# Swap by swap: a minibinder for a Bacteroidota L,D-transpeptidase family protein

The target is a murein L,D-transpeptidase catalytic domain family protein from Bacteroidota.

Target sequence: MDKGKEIAEKASLLYDRLNLRNLGLSPEAFNYAYRGYEYLLDKNLVNDSAYLTICDFTQSSKQKRLYLIDMLDNKILLNTYVAHGHNSGGEYATRFSNRLRSKQSSLGFYVTQNTYVGEHGLSLRMEGLEPGFNDKAYRRAIVLHGASYIGNGSTGRSYGCPAVPKNESKQIINTIKNGTCLFIYHPDKKYLQGSKILND

Starting minibinder sequence: QRLLTFAEFRERYPDDYDFHAKVMYRAYLLYPELFASGQEDDLPDEFDEVFAAVPDDLDEQDAYIDAFFAQRGQPPVDYDQ

Folding the sequences together gives this model.
């Protein structure tokens, strides 16, 4: 059995075990996330295998579309809201960019880094791992942070940073910082066709 | 055709992450035309490398930035000017 089929079968089994369908995560989104998580660990581009964070931008910003998964204990630690970039769309994100000042979200795989305290409080630095899709994250100052307006029926939009509910942001950041895999997903044609990680 | 001070730069390019703001200011001093034309995407890719090993200790961050940019011919900067 080839390695790609084995990975897809493991992803399917874990998806069912985690009951992710009932939490609204598509099997396609999880299969891509799992494939990339395994690839990045194999290539030593991510050094902490404990967590996988998935932001599923196929879903409405009014839904709990962020999934923090404990990959060692095989359980969902948190399912919550996450904002997309202001210029990525309204309720749904439909446009994405790697450019400075675009105010658009960037798709793909990230590795989490250290933190700082800014105007939004505790903020998590993230390194984009996919050239042309998200590798300008540092230059753009793209971070995960909390925002007080998230989670109460708001549109959930930011200047391109993934923003989560303020009351959950410290827990999320302190759990996933310092080398874990984070995946921002949408089935955008350019991304699906061009991502080297997804097309390995 | 006066270059902006750090305070003026930060007013024009708002940034609540001090380390990042200082790095972008140092890049602005080397490539002010790219910032004036909105072409910061054209900054050399090597400037992304400065973020690879950001010190946790705030007191060490200015020295780290100075060391990175000294390798590129830029003298230390007084951010309070």

Every structure and outcome here is a computed prediction, and none has been tested by experiment.

## 1. H20M

The starting design is our reference until a variant beats it. Its H20, in helix 2, hydrogen-bonds to the backbone of target Y138 and R139 and rests against R139 and A141. What's the verdict on H20M?

Unfavourable, with weaker predicted binding. The variant cannot be placed reliably on the target, probably because methionine cannot supply histidine's hydrogen bonds.

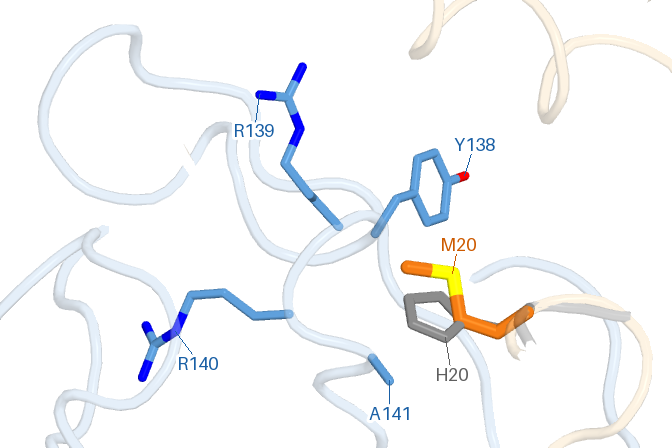
H20M overlaid on the reference pose, with the old side chain gray, the new one orange, and target Y138, R139, R140 and A141 blue. Only one of the repeated predictions is pictured each time, with dashes for its possible hydrogen bonds; the text goes by what most predictions agree on, which may be fewer bonds.

## 2. F35L

The binder's F35, in helix 3, only grazes target R101. Would ordering F35L give you a better binder?

No, a worse one is predicted, with an uncertain binding position. So faint a contact doesn't explain the loss, though the ring may support the binder's own fold.

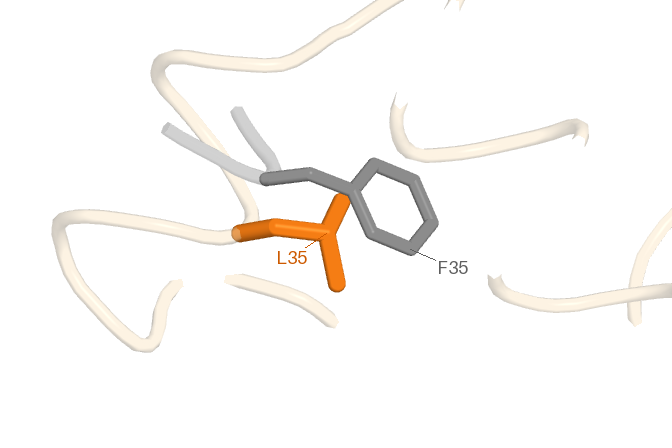
F35L, with no target residue near enough to draw.

## 3. F51Y

In binder helix 4, F51 lies against target Y138, and its backbone hydrogen-bonds to target R125. Does F51Y weaken the interaction?

Yes, the modelled interaction weakens, and no dependable complex emerges. Tyrosine adds only a hydroxyl, so this spot may lack the room or a polar partner for it.

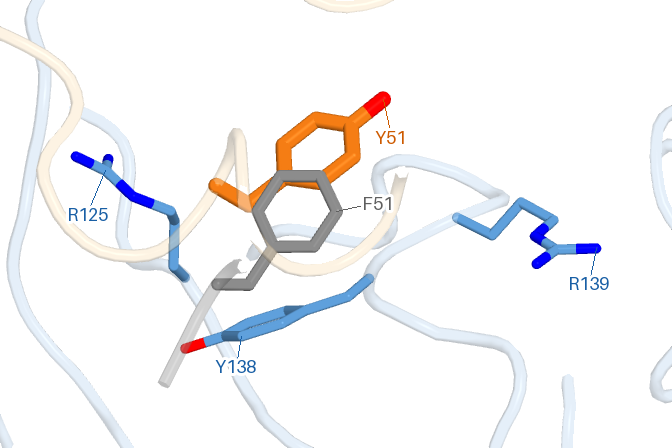
F51Y beside target R125, Y138 and R139.

## 4. P44E/D48Q

The backbone of binder P44 hydrogen-bonds to target R139, while binder D48, in helix 4, forms salt bridges with target K136 and R139. How does P44E/D48Q fare?

Unfavourably: computed binding is weaker and the placement unclear. Losing proline may loosen the loop, and glutamine lacks the charge for salt bridges, but either swap could be responsible.

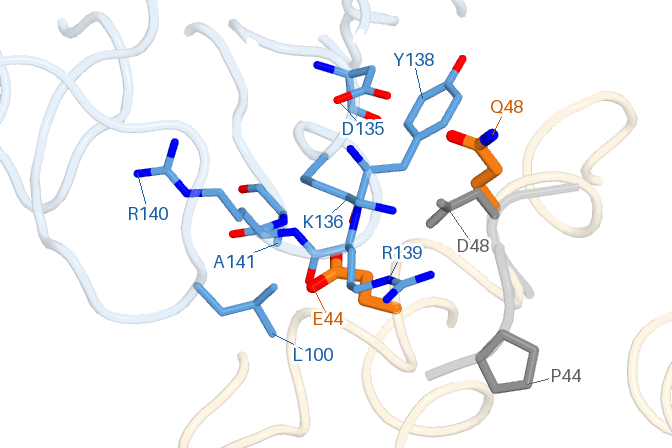
P44E/D48Q overlaid on the reference pose, near target residues including K136, Y138 and R139.

## 5. D16Q

The binder's loop residue D16 touches target E119 and hydrogen-bonds to its backbone, bringing negative charges close together. Would D16Q give you a better binder?

No, it is predicted to be worse, with no convincing bound arrangement. Removing the like charge is evidently not enough, and the longer glutamine may fit poorly here.

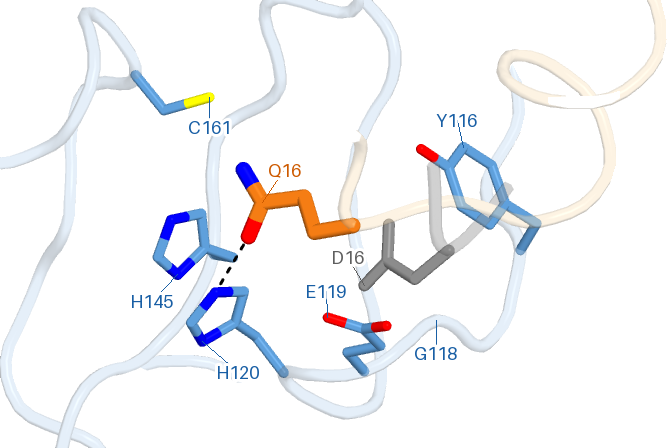
D16Q among target residues including Y116, G118, E119 and H120.

## 6. L58T

L58, in binder helix 5, makes no lasting contact with the target. Does L58T weaken the interaction?

No, the predicted interaction tightens, and this variant becomes the reference. T58 also stays off the target, but binder V54 now leans on target R125 and makes a backbone hydrogen bond to target N114. The swap may act indirectly, letting the neighbouring loop settle.

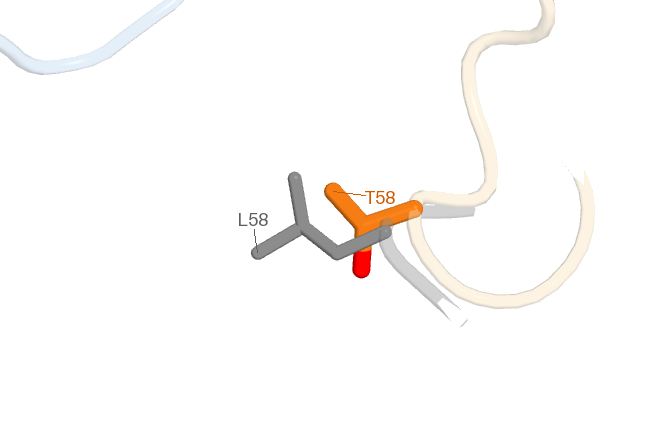
L58T, with no target residue within drawing distance.

## 7. H20F/D45S

Binder H20 touches target A141 and bonds to the backbone of Y138 and R139. Binder D45, in helix 4, forms a salt bridge with target K136. What's the verdict on H20F/D45S?

Very unfavourable, with far weaker predicted binding and no reliable placement. Neither new side chain can reproduce the old polar interaction. The effects are inseparable here, though H20M also suggests that histidine matters.

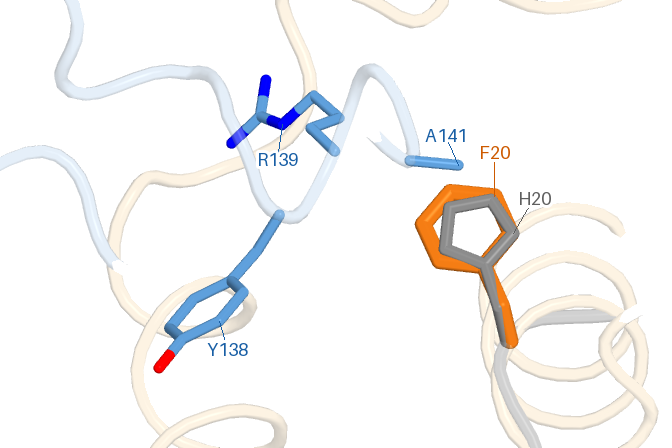
H20F overlaid on the reference pose, beside target Y138, R139 and A141.

## 8. Y17V

From a binder loop, Y17 packs against target Y116 and R125. Would ordering Y17V improve on the reference?

No, the expected binder is far worse, and its position on the target is unresolved. A short, branched valine probably cannot cover the surface that the aromatic ring reaches.

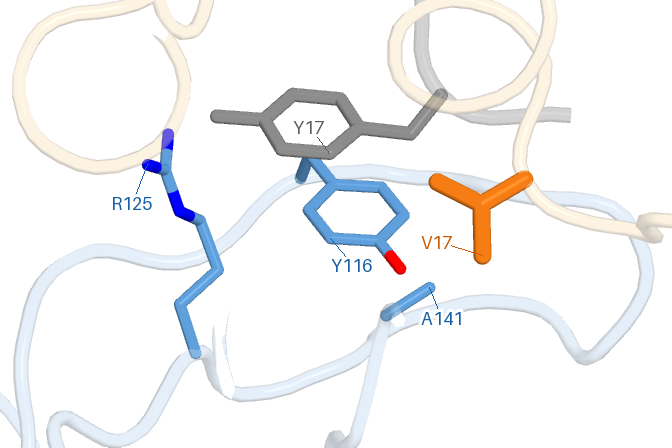
Y17V with target Y116, R125 and A141.

## 9. E40D

The binder's loop residue E40 touches target L100, forms a salt bridge with R101 and hydrogen-bonds through its own backbone to R139. Does E40D weaken the interaction?

Yes, it weakens in the prediction. D40 keeps the packing and salt bridge but loses the bond to target R139. Reaching the same partner with a shorter acid may pull the loop out of position.

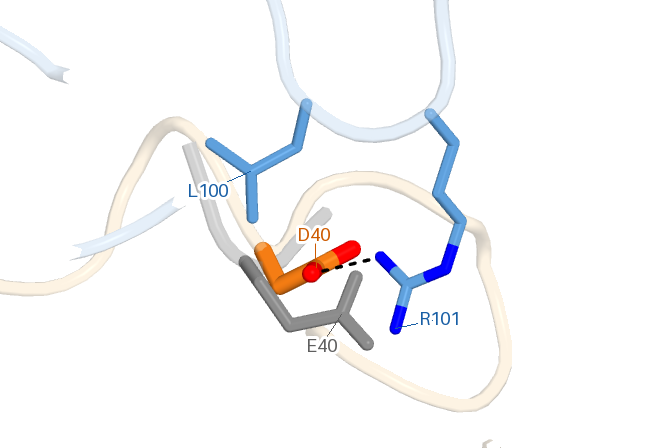
E40D beside target L100 and R101.

## 10. A52K

A52, in binder helix 4, has no consistent partner on the target. What should we make of A52K?

It is favourable: predicted binding improves, and the swap joins L58T in the reference. K52 lies against target E127 and forms a salt bridge with it. Lysine's length and positive charge apparently recruit an acid beyond alanine's reach.

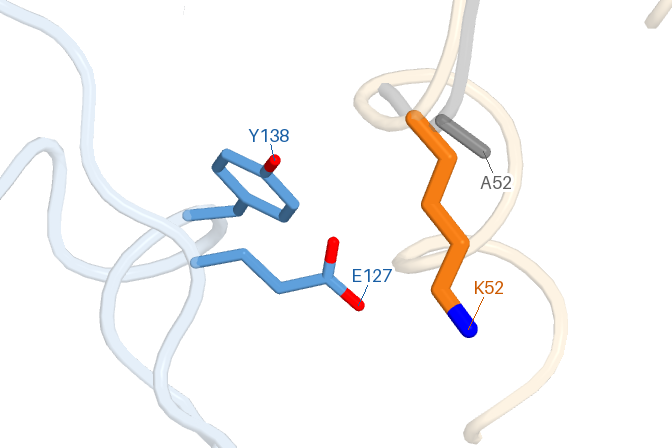
A52K with target E127 and Y138.

## 11. E40N

Binder E40 still contacts target L100, R101 and R139. Would E40N give you a better binder than you have now?

No, a worse one is predicted. N40 retains the contacts with target L100 and R139 but loses the R101 salt bridge. Binder D41 also loses a salt bridge with target R99, although binder H20 gains packing on R139. Together with E40D, this suggests that both length and charge count.

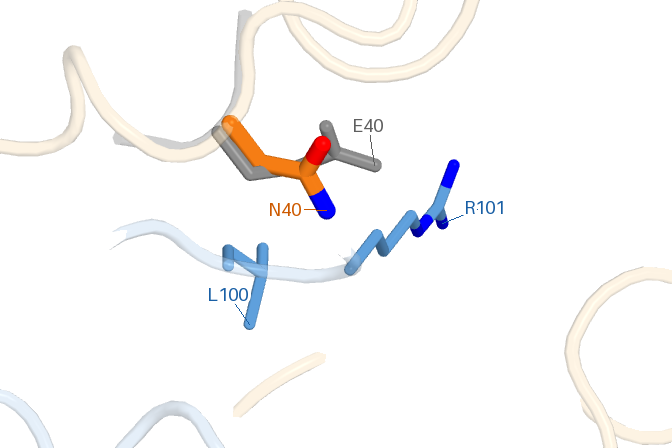
E40N beside target L100 and R101.

## 12. D48N/K52L

Binder D48 pairs with the positive charges of target K136 and R139, and binder K52 with target E127. Does D48N/K52L weaken the interaction?

Yes, the computed interaction weakens greatly, leaving no trustworthy complex. Neutral side chains cannot maintain those salt bridges, which is the likely cause, though each swap's share is unknown.

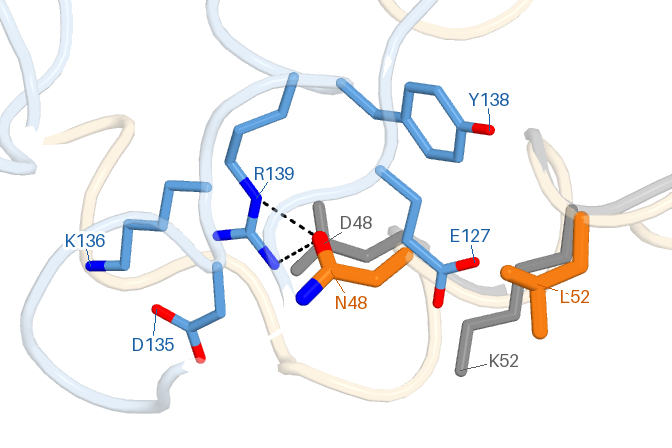
D48N/K52L among target residues including E127, K136 and R139.

## 13. Y13I/D16S

In a binder loop, Y13 just brushes target R101. Binder D16 lies against target G118 and the like-charged E119, bonding to the latter's backbone. What's the verdict on Y13I/D16S?

Very favourable: predicted binding improves greatly, and both swaps enter the reference. Neither new residue holds a steady target contact, yet the binder gains packing from D15 to target Y159, Y17 to target A141, and H20 to target R139.

A small, neutral serine may relieve repulsion without the bulk of the glutamine tried earlier, allowing the loop to reseat. Y13I could equally contribute, so the credit belongs to the pair.

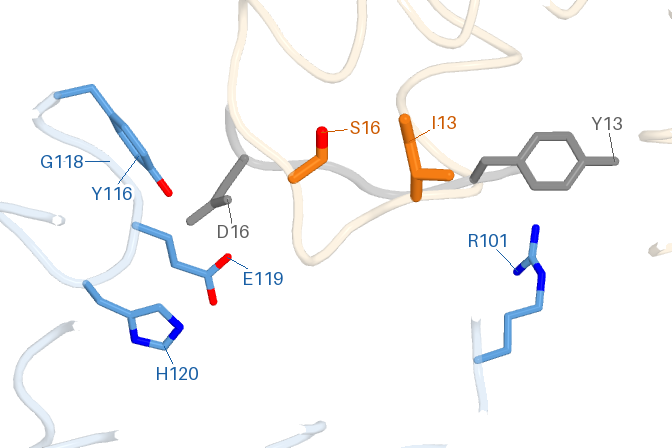
Y13I/D16S near target residues including R101, G118 and E119.

## 14. D15L/K52Y

The binder's loop residue D15 now rests on target Y159, and binder K52 keeps its salt bridge with target E127. Would ordering D15L/K52Y get you a better binder?

No, a far worse one is expected, with no well-defined binding position. Tyrosine cannot replace lysine's charge, and leucine may disturb the loop, but neither effect is isolated.

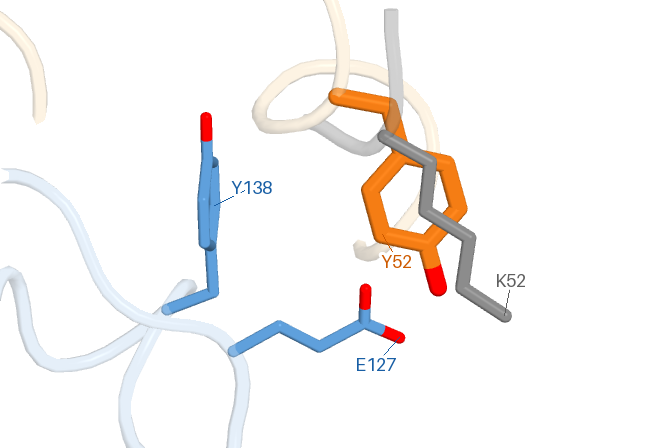
K52Y beside target E127 and Y138.

## 15. D41A

The binder's loop residue D41 sits against target R99 and L100, forming a salt bridge with the former and a hydrogen bond to the latter's backbone. Does D41A weaken the interaction?

Yes, predicted binding falls sharply. A41 makes only a backbone hydrogen bond to target R139, and binder F51 loses its bond to target R125. The aspartate seems to anchor the loop and help align more distant contacts.

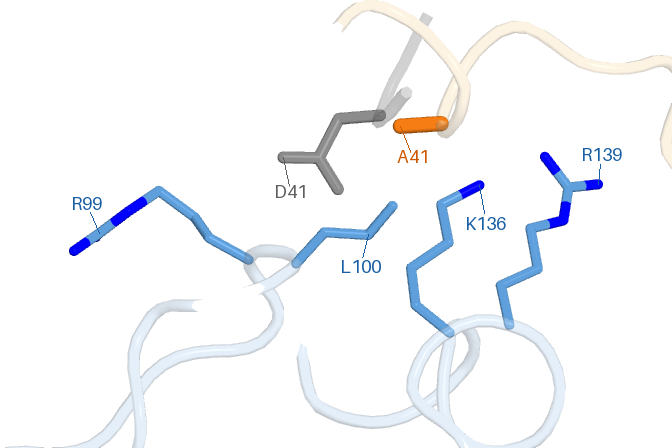
D41A with target R99, L100, K136 and R139.

## 16. D45Q/D48S

Binder D45 now only skims target K136 and R139, while binder D48 holds a salt bridge with R139. How does D45Q/D48S fare?

Very unfavourably, with much weaker modelled binding. Q45 merely grazes target R139, and S48 lightly touches target D135, Y138 and R139. Binder D41 gains a backbone bond to target K136, but binder E40 loses its own to R139. The missing salt bridge is a plausible cause, although D48 is never swapped alone.

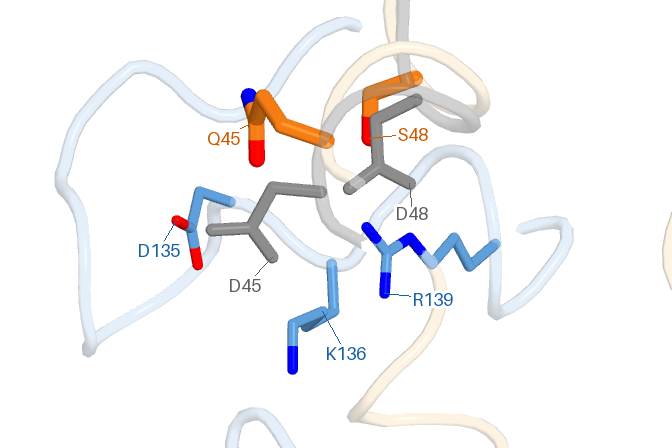
D45Q/D48S beside target D135, K136 and R139.

## 17. Y17G

Binder Y17 now nestles against target Y116, R125 and A141. Would Y17G give you a better binder?

No, the prediction is far worse. G17 scarcely reaches target Y116, and binder F51 loses its backbone bond to target R125. As with valine, the likely problem is losing the ring's broad packing surface.

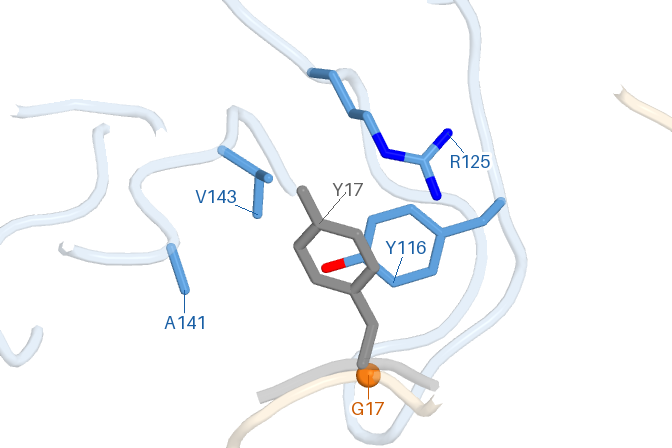
Y17G with target Y116, R125, A141 and V143.

## What this target wants from a binder

The best design carries Y13I/D16S/A52K/L58T. It is predicted to be far better than the start, with a confidently modelled interface.

Final sequence: QRLLTFAEFRERIPDSYDFHAKVMYRAYLLYPELFASGQEDDLPDEFDEVFKAVPDDTDEQDAYIDAFFAQRGQPPVDYDQ

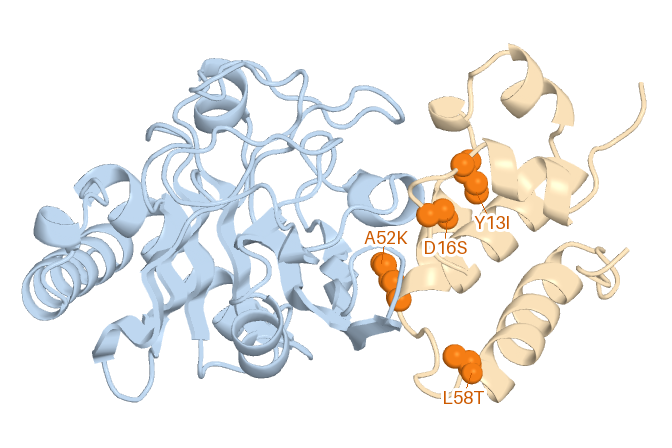
The final complex, with the target pale blue, the binder pale orange and side chains that differ from the start as orange spheres.

The predictions favour binder acids facing the target's arginines: glutamate at 40 for R101, aspartate at 41 for R99 and, on evidence from paired swaps, aspartate at 48 for R139. Target R139 is a hub, also engaging binder H20 and the binder backbone at 40, 43 and 44. Lysine at binder position 52 complements target E127.

For packing, they favour binder Y17 against target Y116, R125 and A141, and binder F51 against target Y138. The binder's T58 and its I13/S16 pair appear to help indirectly, by improving their neighbours' contacts.

On the binder, the predictions argue against shrinking Y17, making H20 hydrophobic, adding a hydroxyl to F51, shortening E40, or neutralising the salt-bridging residues. They also disfavour glutamine at 16 and leucine at 35, the latter a reminder that a residue can matter with hardly any target contact.